User: The target is a helix-turn-helix transcriptional regulator from Azonexaceae.

Target sequence: MTNNFLPETGFVREAQIIGRRGVTEEEAAHNREQIAKAVAAGDKKAISRARNKPTRARPPLPGVVPFSRCTWWNGVRSGKYPQPVKLGPNITAWRVEDIRALIDSIA

Starting minibinder: SEEERKREEEKKLAKEAVEIALEIVEFIEEAEDDDDVNQIADNFKEDIRDLLDENPELDPENIFEEIEKRTEEISKDDDSSPYLEYLWMQVEF

The two are predicted to dock like this:
Amino acid sequence: MTNNFLPETGFVREAQIIGRRGVTEEEAAHNREQIAKAVAAGDKKAISRARNKPTRARPPLPGVVPFSRCTWWNGVRSGKYPQPVKLGPNITAWRVEDIRALIDSIA
Amino acid sequence: SEEERKREEEKKLAKEAVEIALEIVEFIEEAEDDDDVNQIADNFKEDIRDLLDENPELDPENIFEEIEKRTEEISKDDDSSPYLEYLWMQVEF
Repeated sequence: MTNNFLPETGFVREAQIIGRRGVTEEEAAHNREQIAKAVAAGDKKAISRARNKPTRARPPLPGVVPFSRCTWWNGVRSGKYPQPVKLGPNITAWRVEDIRALIDSIA
Repeated sequence: SEEERKREEEKKLAKEAVEIALEIVEFIEEAEDDDDVNQIADNFKEDIRDLLDENPELDPENIFEEIEKRTEEISKDDDSSPYLEYLWMQVEF
């Protein structure tokens, strides 16, 4: 009954597990403006930090566990939560069955 | 001595690098997904490379040794972020 948001088989990415807030177009546009201001000022440090913010809108995802990113990755590092699989360069994912097993163990 | 002065400058640079890393961890924790984390880590790597390039007379291995010591002390906290060590793995010293 729970976890209809996970596929039956396959892999899921971090945001499908712990969720993400999402980025509105208004927020993305603001962040693009901040980058432009930093570039115009020639401020190398400000450019670097402004580029750390998202520049494109993205829908929210609710996730399936109520963990912060820090909590999730500390658990992954310690072995408390399942180890990821690398599906490609910069593509980290988890086997769905491992996430289902985790959720079942919390119950 | 000049050796002692150089080591003190290496420690000072290591402290600055760790302060930058702690700030970047906050961006990672607020990132929307792991694609943003990848971009933040790339930006961090470039920032640290620039810091080292600005101090070519200092030995990167001595600086990294001091970074590791400081990182280990910070990581003793049960609430320590996993991203601090992750960030250092992105940088080649």

Structures and outcomes here are computed rather than measured, with each effect judged by comparing predicted interfaces.

Does mutating the binder with Phe27Asn, Ile40Val and Asp47Glu help or hurt?

Advisor: It hurts badly in the prediction. In the starting binder, Phe27 rests against the target's Arg49, Asn52 and Lys53, Ile40 against target Asn52, and Asp47 hydrogen-bonds to target Ser48. The candidate cannot be placed reliably, so its contacts are unknown. Losing the aromatic ring may matter, but the mutations cannot be separated.

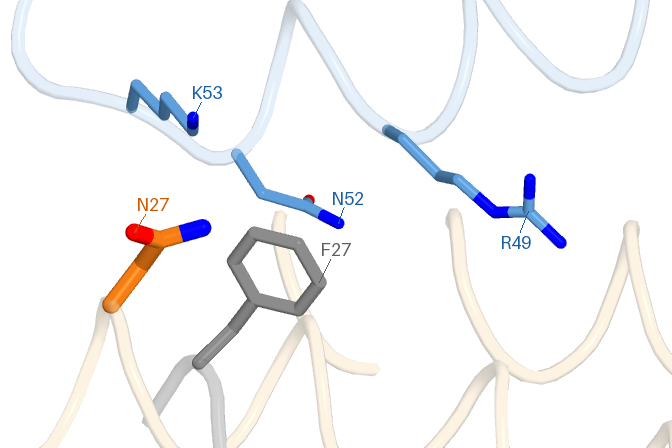
Phe27Asn, with the old side chain gray, the new one orange, and target Arg49, Asn52 and Lys53 blue. Here and below, any dashes link polar atoms that lie close in one sampled model; the text follows the consensus of the predictions, so the two can differ.

User: Do Phe27Asp, Glu29Lys and Val37Ser bring stronger predicted binding than the starting design has?

Advisor: No, predicted binding weakens sharply, and no dependable pose emerges. The Phe27 ring goes again, along with Val37, which grazes target Arg69. Glu29 bonds to that arginine through its backbone, and a lysine there may bring unwelcome positive charge.

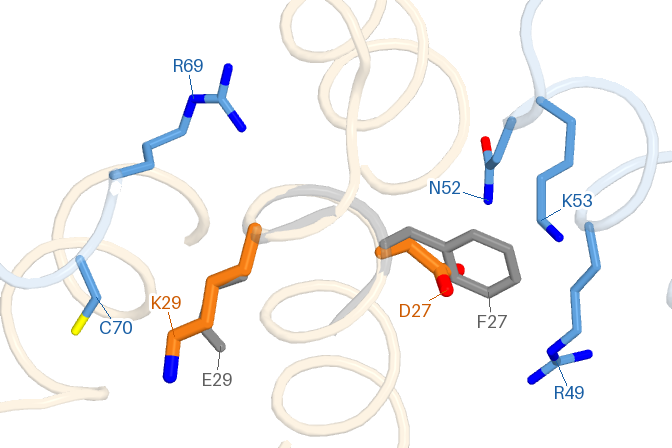
Phe27Asp and Glu29Lys, overlaid on the earlier pose, with target Arg49, Asn52, Lys53 and Arg69.

User: Tell me whether the candidate with Ile28Met, Glu32Ser and Asp34Glu gains or loses predicted affinity.

Advisor: Neither; predicted affinity is about unchanged, so the starting design stays. Ser32 gives up the glutamate's salt bridge to target Arg21, but touches target Arg58 and makes a backbone hydrogen bond to target Arg69, as position 28 loses its own. Glu34 keeps the salt bridge to target Arg13 and adds hydrogen bonds to target Thr92. Gains and losses plausibly cancel.

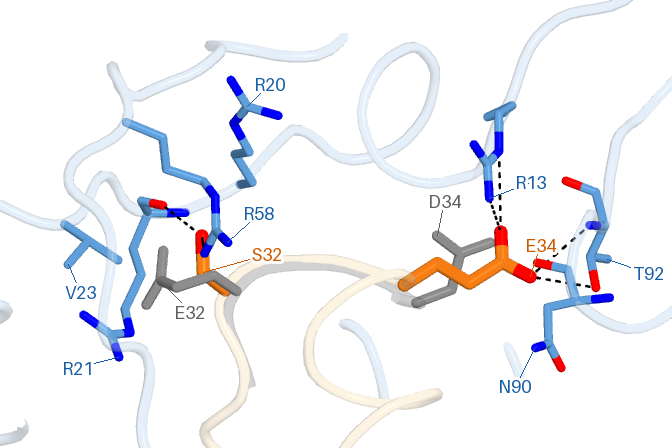
Glu32Ser and Asp34Glu with target Arg13, Arg21, Arg58 and Thr92.

User: Does the candidate with Glu23Asp, Ile24Lys and Tyr86Met show enhanced predicted affinity?

Advisor: Yes, predicted affinity is enhanced, and this becomes the best design so far. On the binder's first helix, Ile24 only brushes target Asn52, whereas the long, polar Lys24 lies against it and hydrogen-bonds to it and to target Ser48. Asp23 keeps the salt bridge to target Arg49, and position 86 makes no lasting contact either way. The lysine's fit to this polar patch is the likeliest cause, though it is not tested alone.

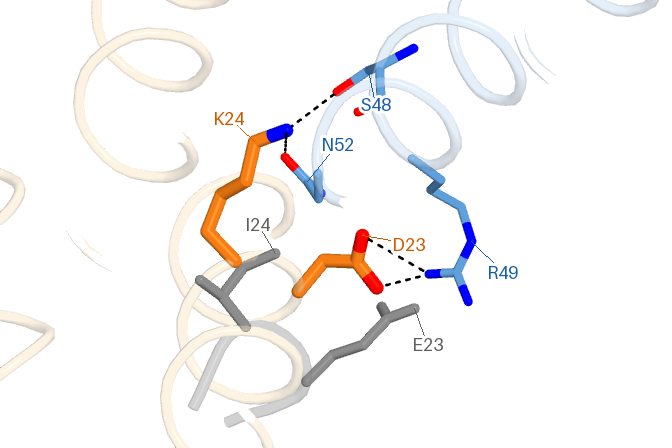
Ile24Lys and Glu23Asp with target Ser48, Arg49 and Asn52.

User: Identify the predicted impact of adding Asp33Ile, Asn43Ser and Glu46Leu.

Advisor: Modelled binding strength falls steeply, with no trustworthy placement. Beforehand, binder Asp33 forms a salt bridge with target Arg20, Glu46 pairs with target Arg51, and Asn43 hydrogen-bonds to target Arg51 and Asn52. Hydrophobic replacements for the acids probably leave those arginines without partners.

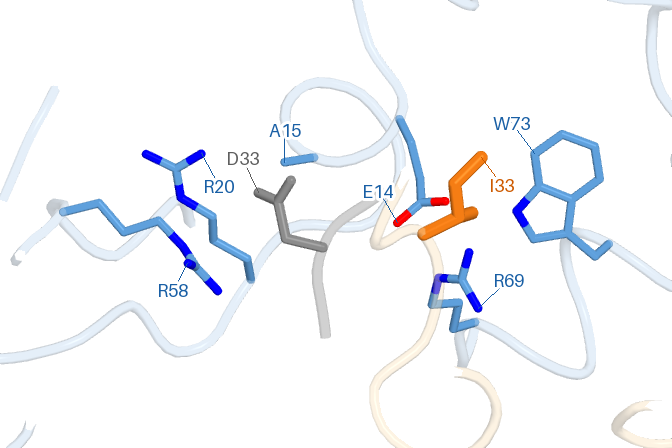
Asp33Ile, overlaid on the earlier pose, with target Arg20 and Arg58.

User: Do Asp36Gln, Gln39Met and Glu54Asn help or hurt?

Advisor: They are predicted to hurt greatly, leaving the pose uncertain. Along the binder's second helix, Asp36 pairs with target Arg58, Glu54 with target Lys44, and Gln39 hydrogen-bonds to the target backbone at Arg51 and Lys53. Neutral amides cannot form salt bridges and methionine cannot donate those hydrogen bonds, which may explain the drop.

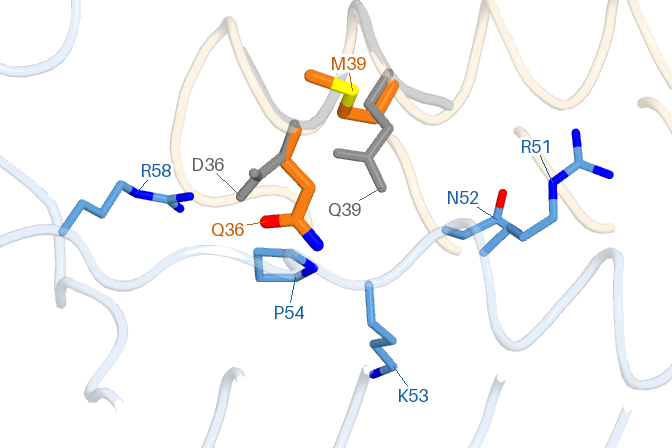
Gln39Met and Asp36Gln, overlaid on the earlier pose, with target Arg51, Lys53 and Arg58.

User: Do Asp47Ser, Pro82Met and Tyr83Phe bring stronger predicted binding than the best design so far?

Advisor: Yes, stronger binding is predicted, and all three are carried forward. On the binder's fourth helix, Pro82 touches target Arg77, while Met82 also reaches target Trp73. Phe83 trades the tyrosine's hydrogen bond to target Arg69 for packing against the target's Arg69, Cys70 and Trp73. Ser47 preserves the hydrogen bond to target Ser48. Better nonpolar cover around the tryptophan is a reasonable explanation for the joint gain.

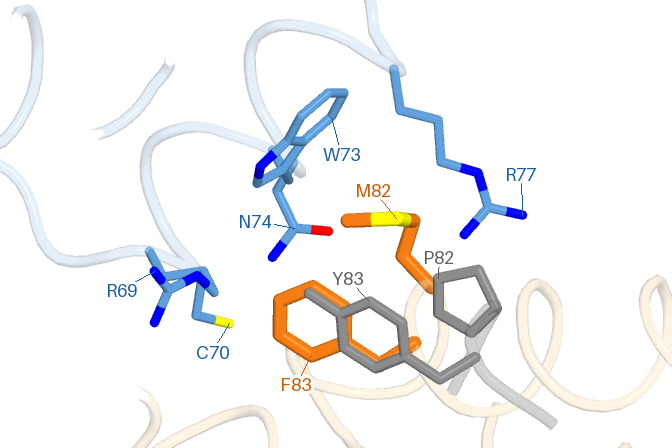
Pro82Met and Tyr83Phe with target Arg69, Cys70, Trp73 and Arg77.

User: Does the candidate with Ile40Val, Met82Ala and Phe83His gain or lose predicted affinity?

Advisor: It loses a great deal of predicted affinity and has no reliable pose. Valine shortens the side chain resting on target Asn52, while alanine and the more polar histidine replace those covering target Trp73. This is consistent with a need for nonpolar bulk.

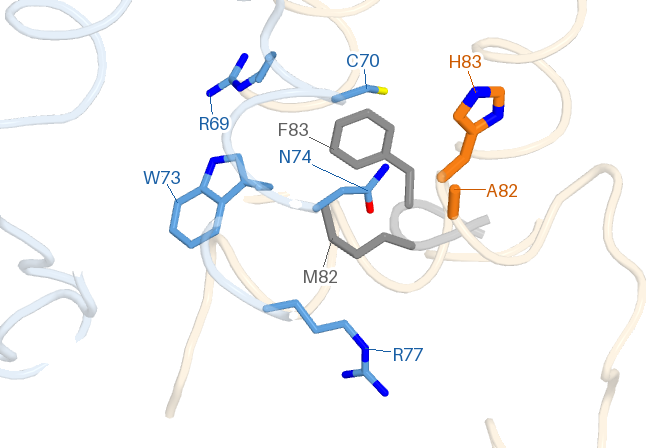
Met82Ala and Phe83His with target Arg69, Cys70, Trp73 and Arg77.

User: Does the candidate with Glu32Asp, Glu61Ser and Asp78Lys show enhanced predicted affinity?

Advisor: Yes, computed affinity is enhanced, making this the best design so far. Like the glutamate, binder Asp32 pairs with target Arg58 and hydrogen-bonds to the backbone of target Gly22. It leaves target Val23, but now also packs against that arginine and bonds to the backbone of target Arg21. The shorter acid seems to fit this loop better. Binder positions 61 and 78 have no persistent target contact, though indirect effects remain possible.

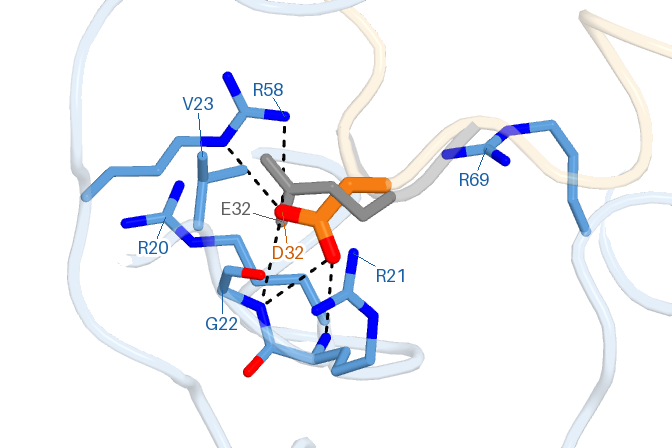
Glu32Asp with target Arg20, Arg21, Gly22, Val23 and Arg58.

User: What is the predicted impact of Ala31Leu, Asp32Glu and Asp35Glu on binding strength?

Advisor: Predicted binding strength decreases greatly, and the binder's placement becomes unclear. Beforehand, Ala31 bonds through its backbone to target Arg69, Asp32 nestles by target Gly22, and Asp35 pairs with target Arg13. Charge is preserved but every side chain grows, suggesting crowding. Earlier designs accommodate Glu32, so that reversal alone is unlikely to explain it.

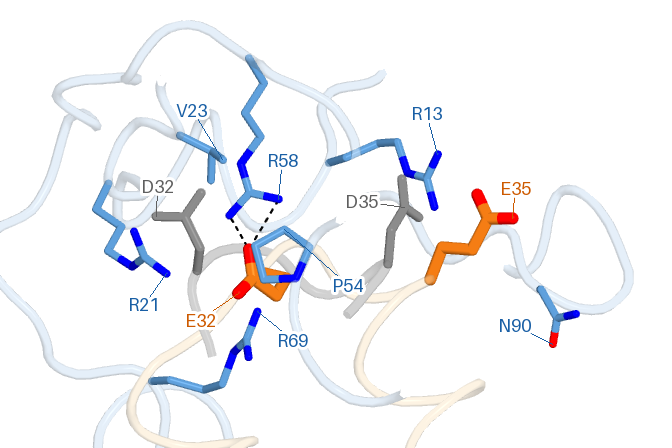
Asp32Glu and Asp35Glu with target Arg13, Arg21 and Arg58.

User: Do Asp32Asn, Asp33Tyr and Met82Ile help or hurt?

Advisor: They hurt severely in the prediction. Asn32 and Tyr33 still touch target Arg20, but their salt bridges, to target Arg58 and Arg20 respectively, disappear, as does the one between binder Asp35 and target Arg13. Ile82 keeps target Trp73 and Arg77 but loses target Asn74. In the binder's loop, packing apparently cannot replace negative charge.

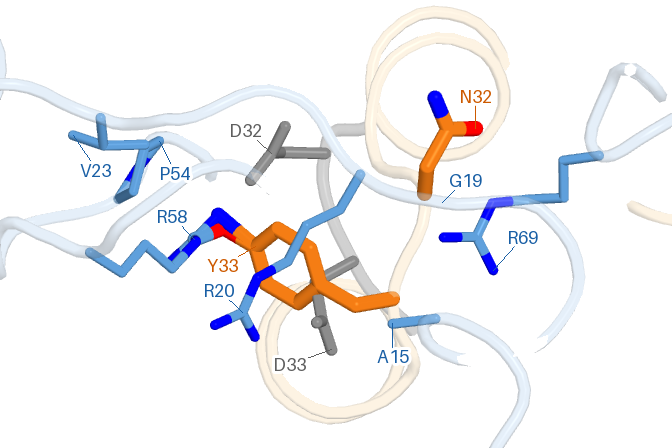
Asp32Asn and Asp33Tyr with target Ala15, Arg20 and Arg58.

User: Do Phe27Asp, Asp32Ser and Val37Ala bring stronger predicted binding?

Advisor: No, modelled binding is much weaker. Asp27 gains a hydrogen bond to target Asn52 and a salt bridge to target Lys53, but lacks the ring's broad packing. Ser32 hydrogen-bonds to target Arg58 in place of a salt bridge, and Ala37 loses the valine's contact with target Arg69. Since Ser32 also appears in an earlier neutral candidate, lost packing may be a large part of the cost.

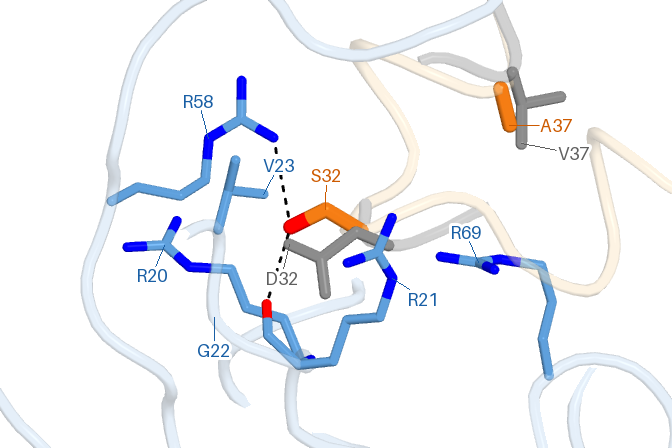
Asp32Ser and Val37Ala with target Arg21, Arg58 and Arg69.

User: Tell me whether Phe27Leu, Val37Leu and Ser47Ala gain or lose predicted affinity.

Advisor: The candidate loses predicted affinity heavily, and no credible pose remains. Leucines replace the ring beside target Arg49, Asn52 and Lys53 and the valine against target Arg69, while alanine removes the hydroxyl that bonds to target Ser48. Shape may matter as well as hydrophobicity, although the missing hydroxyl could contribute too.

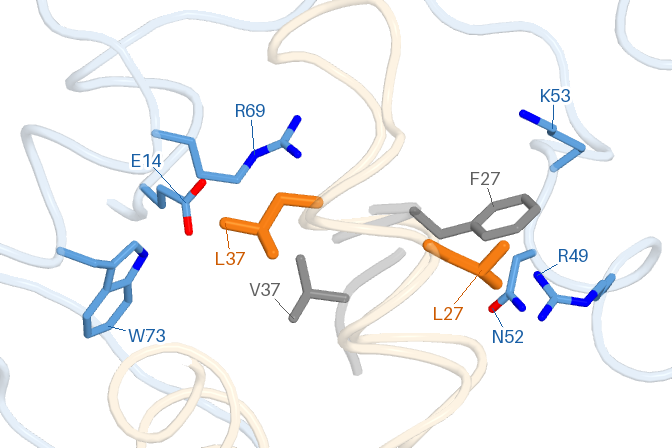
Phe27Leu and Val37Leu with target Arg49, Asn52, Lys53 and Arg69.

User: Does the candidate with Asp32Gln, Asp34Gly and Asp35Arg show enhanced predicted affinity?

Advisor: No, expected affinity is greatly diminished, with no settled placement. The mutations remove the acid paired with target Arg58 and those paired with target Arg13. Binder Arg35 also puts a positive charge where the target already has one, so repulsion is plausible.

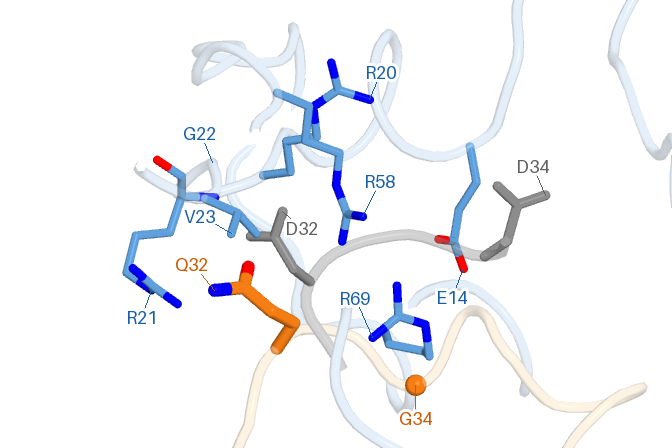
Asp32Gln and Asp34Gly, overlaid on the earlier pose, with target Glu14, Arg20, Gly22 and Arg58.

User: Identify the predicted impact of Ile28Trp, Asp32His and Asp34Gln.

Advisor: Computed binding strength decreases sharply. Trp28 adds packing against target Arg69 and Cys70, but His32 loses the salt bridge to target Arg58, and Gln34 exchanges the one to target Arg13 for a hydrogen bond to target Thr92. Binder Lys24 also loses some hydrogen bonding. The added bulk seemingly cannot make up for these losses.

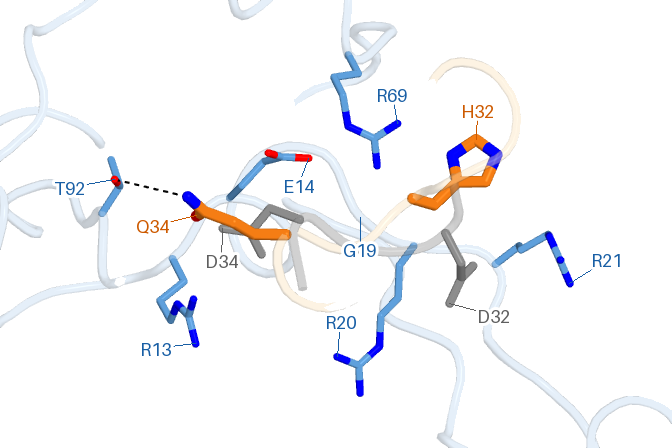
Asp32His and Asp34Gln with target Arg13, Arg20, Arg21 and Thr92.

User: Do Asp23Glu, Asp32Tyr and Asp35Ala help or hurt?

Advisor: They are predicted to hurt a lot. Glu23 retains the salt bridge to target Arg49. Tyr32 lies against target Arg20 and Arg58 without pairing charges, Ala35 lets go of target Arg13, and binder Asp33 loses target Arg20. Disruption of the acidic stretch again looks the likeliest cause.

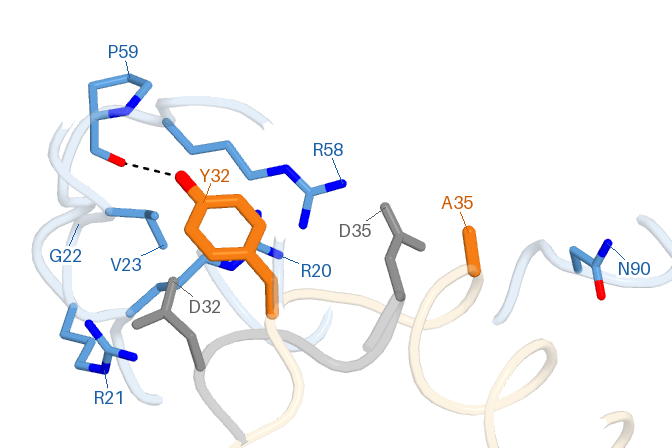
Asp32Tyr and Asp35Ala with target Arg20, Arg58 and Pro59.

User: Do Glu30Gln, Glu54Ala and Phe83Leu bring stronger predicted binding?

Advisor: No, predicted binding weakens, though less drastically. Leu83 touches only target Cys70, where phenylalanine also covers target Arg69 and Trp73, and Ala54 loses the salt bridge to target Lys44. Either could account for the decline. Binder position 30 has little contact to lose.

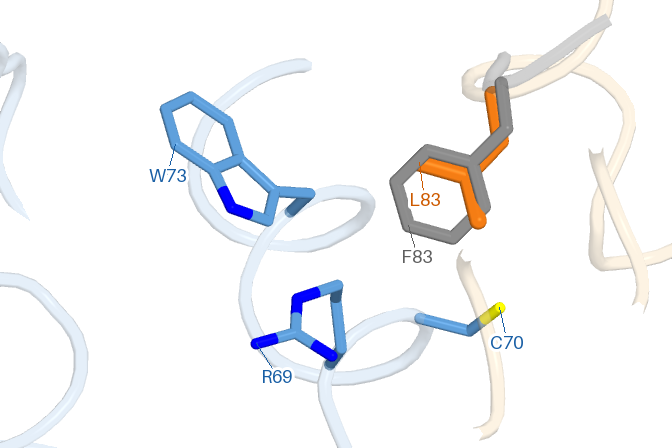
Phe83Leu with target Arg69, Cys70 and Trp73.

User: Which design is best overall?

Advisor: The one combining Glu23Asp, Ile24Lys, Glu32Asp, Asp47Ser, Glu61Ser, Asp78Lys, Pro82Met, Tyr83Phe and Tyr86Met. It is predicted to bind far better than the start, with a confidently modelled interface.

Final sequence: SEEERKREEEKKLAKEAVEIALDKVEFIEEADDDDDVNQIADNFKESIRDLLDENPELDPSNIFEEIEKRTEEISKDKDSSMFLEMLWMQVEF

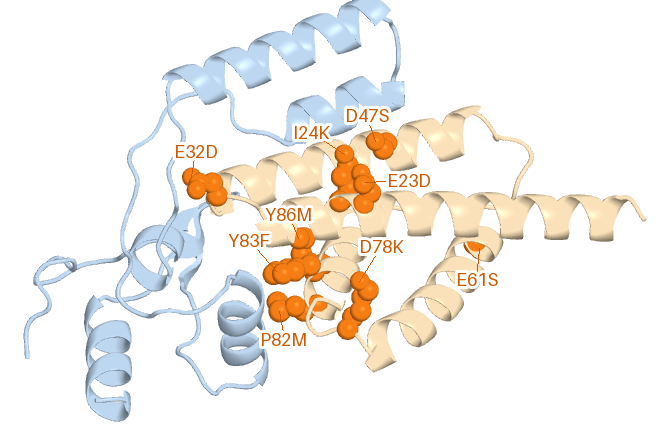
The final complex, with the target pale blue, the binder pale orange and side chains that differ from the start as orange spheres.

User: What does this target want from a binder?

Advisor: The predictions favor a run of short acids at binder positions 32 to 36, facing the target's Arg13, Arg20 and Arg58, with Asp32 also bonding to the target's loop backbone.

Against the target's Ser48 to Lys53, they favor an aromatic Phe27 amid polar partners: an acid at 23, lysine at 24 and a hydrogen-bonding side chain such as serine at 47. Around the target's Arg69, Cys70 and Trp73, they favor nonpolar packing from the binder's Val37, Met82 and Phe83.

They argue against stripping charge from the acidic run, enlarging several residues in and beside it, replacing the Phe27 ring or shrinking positions 82 and 83. Because the mutations always come in groups, each single-position preference remains an inference.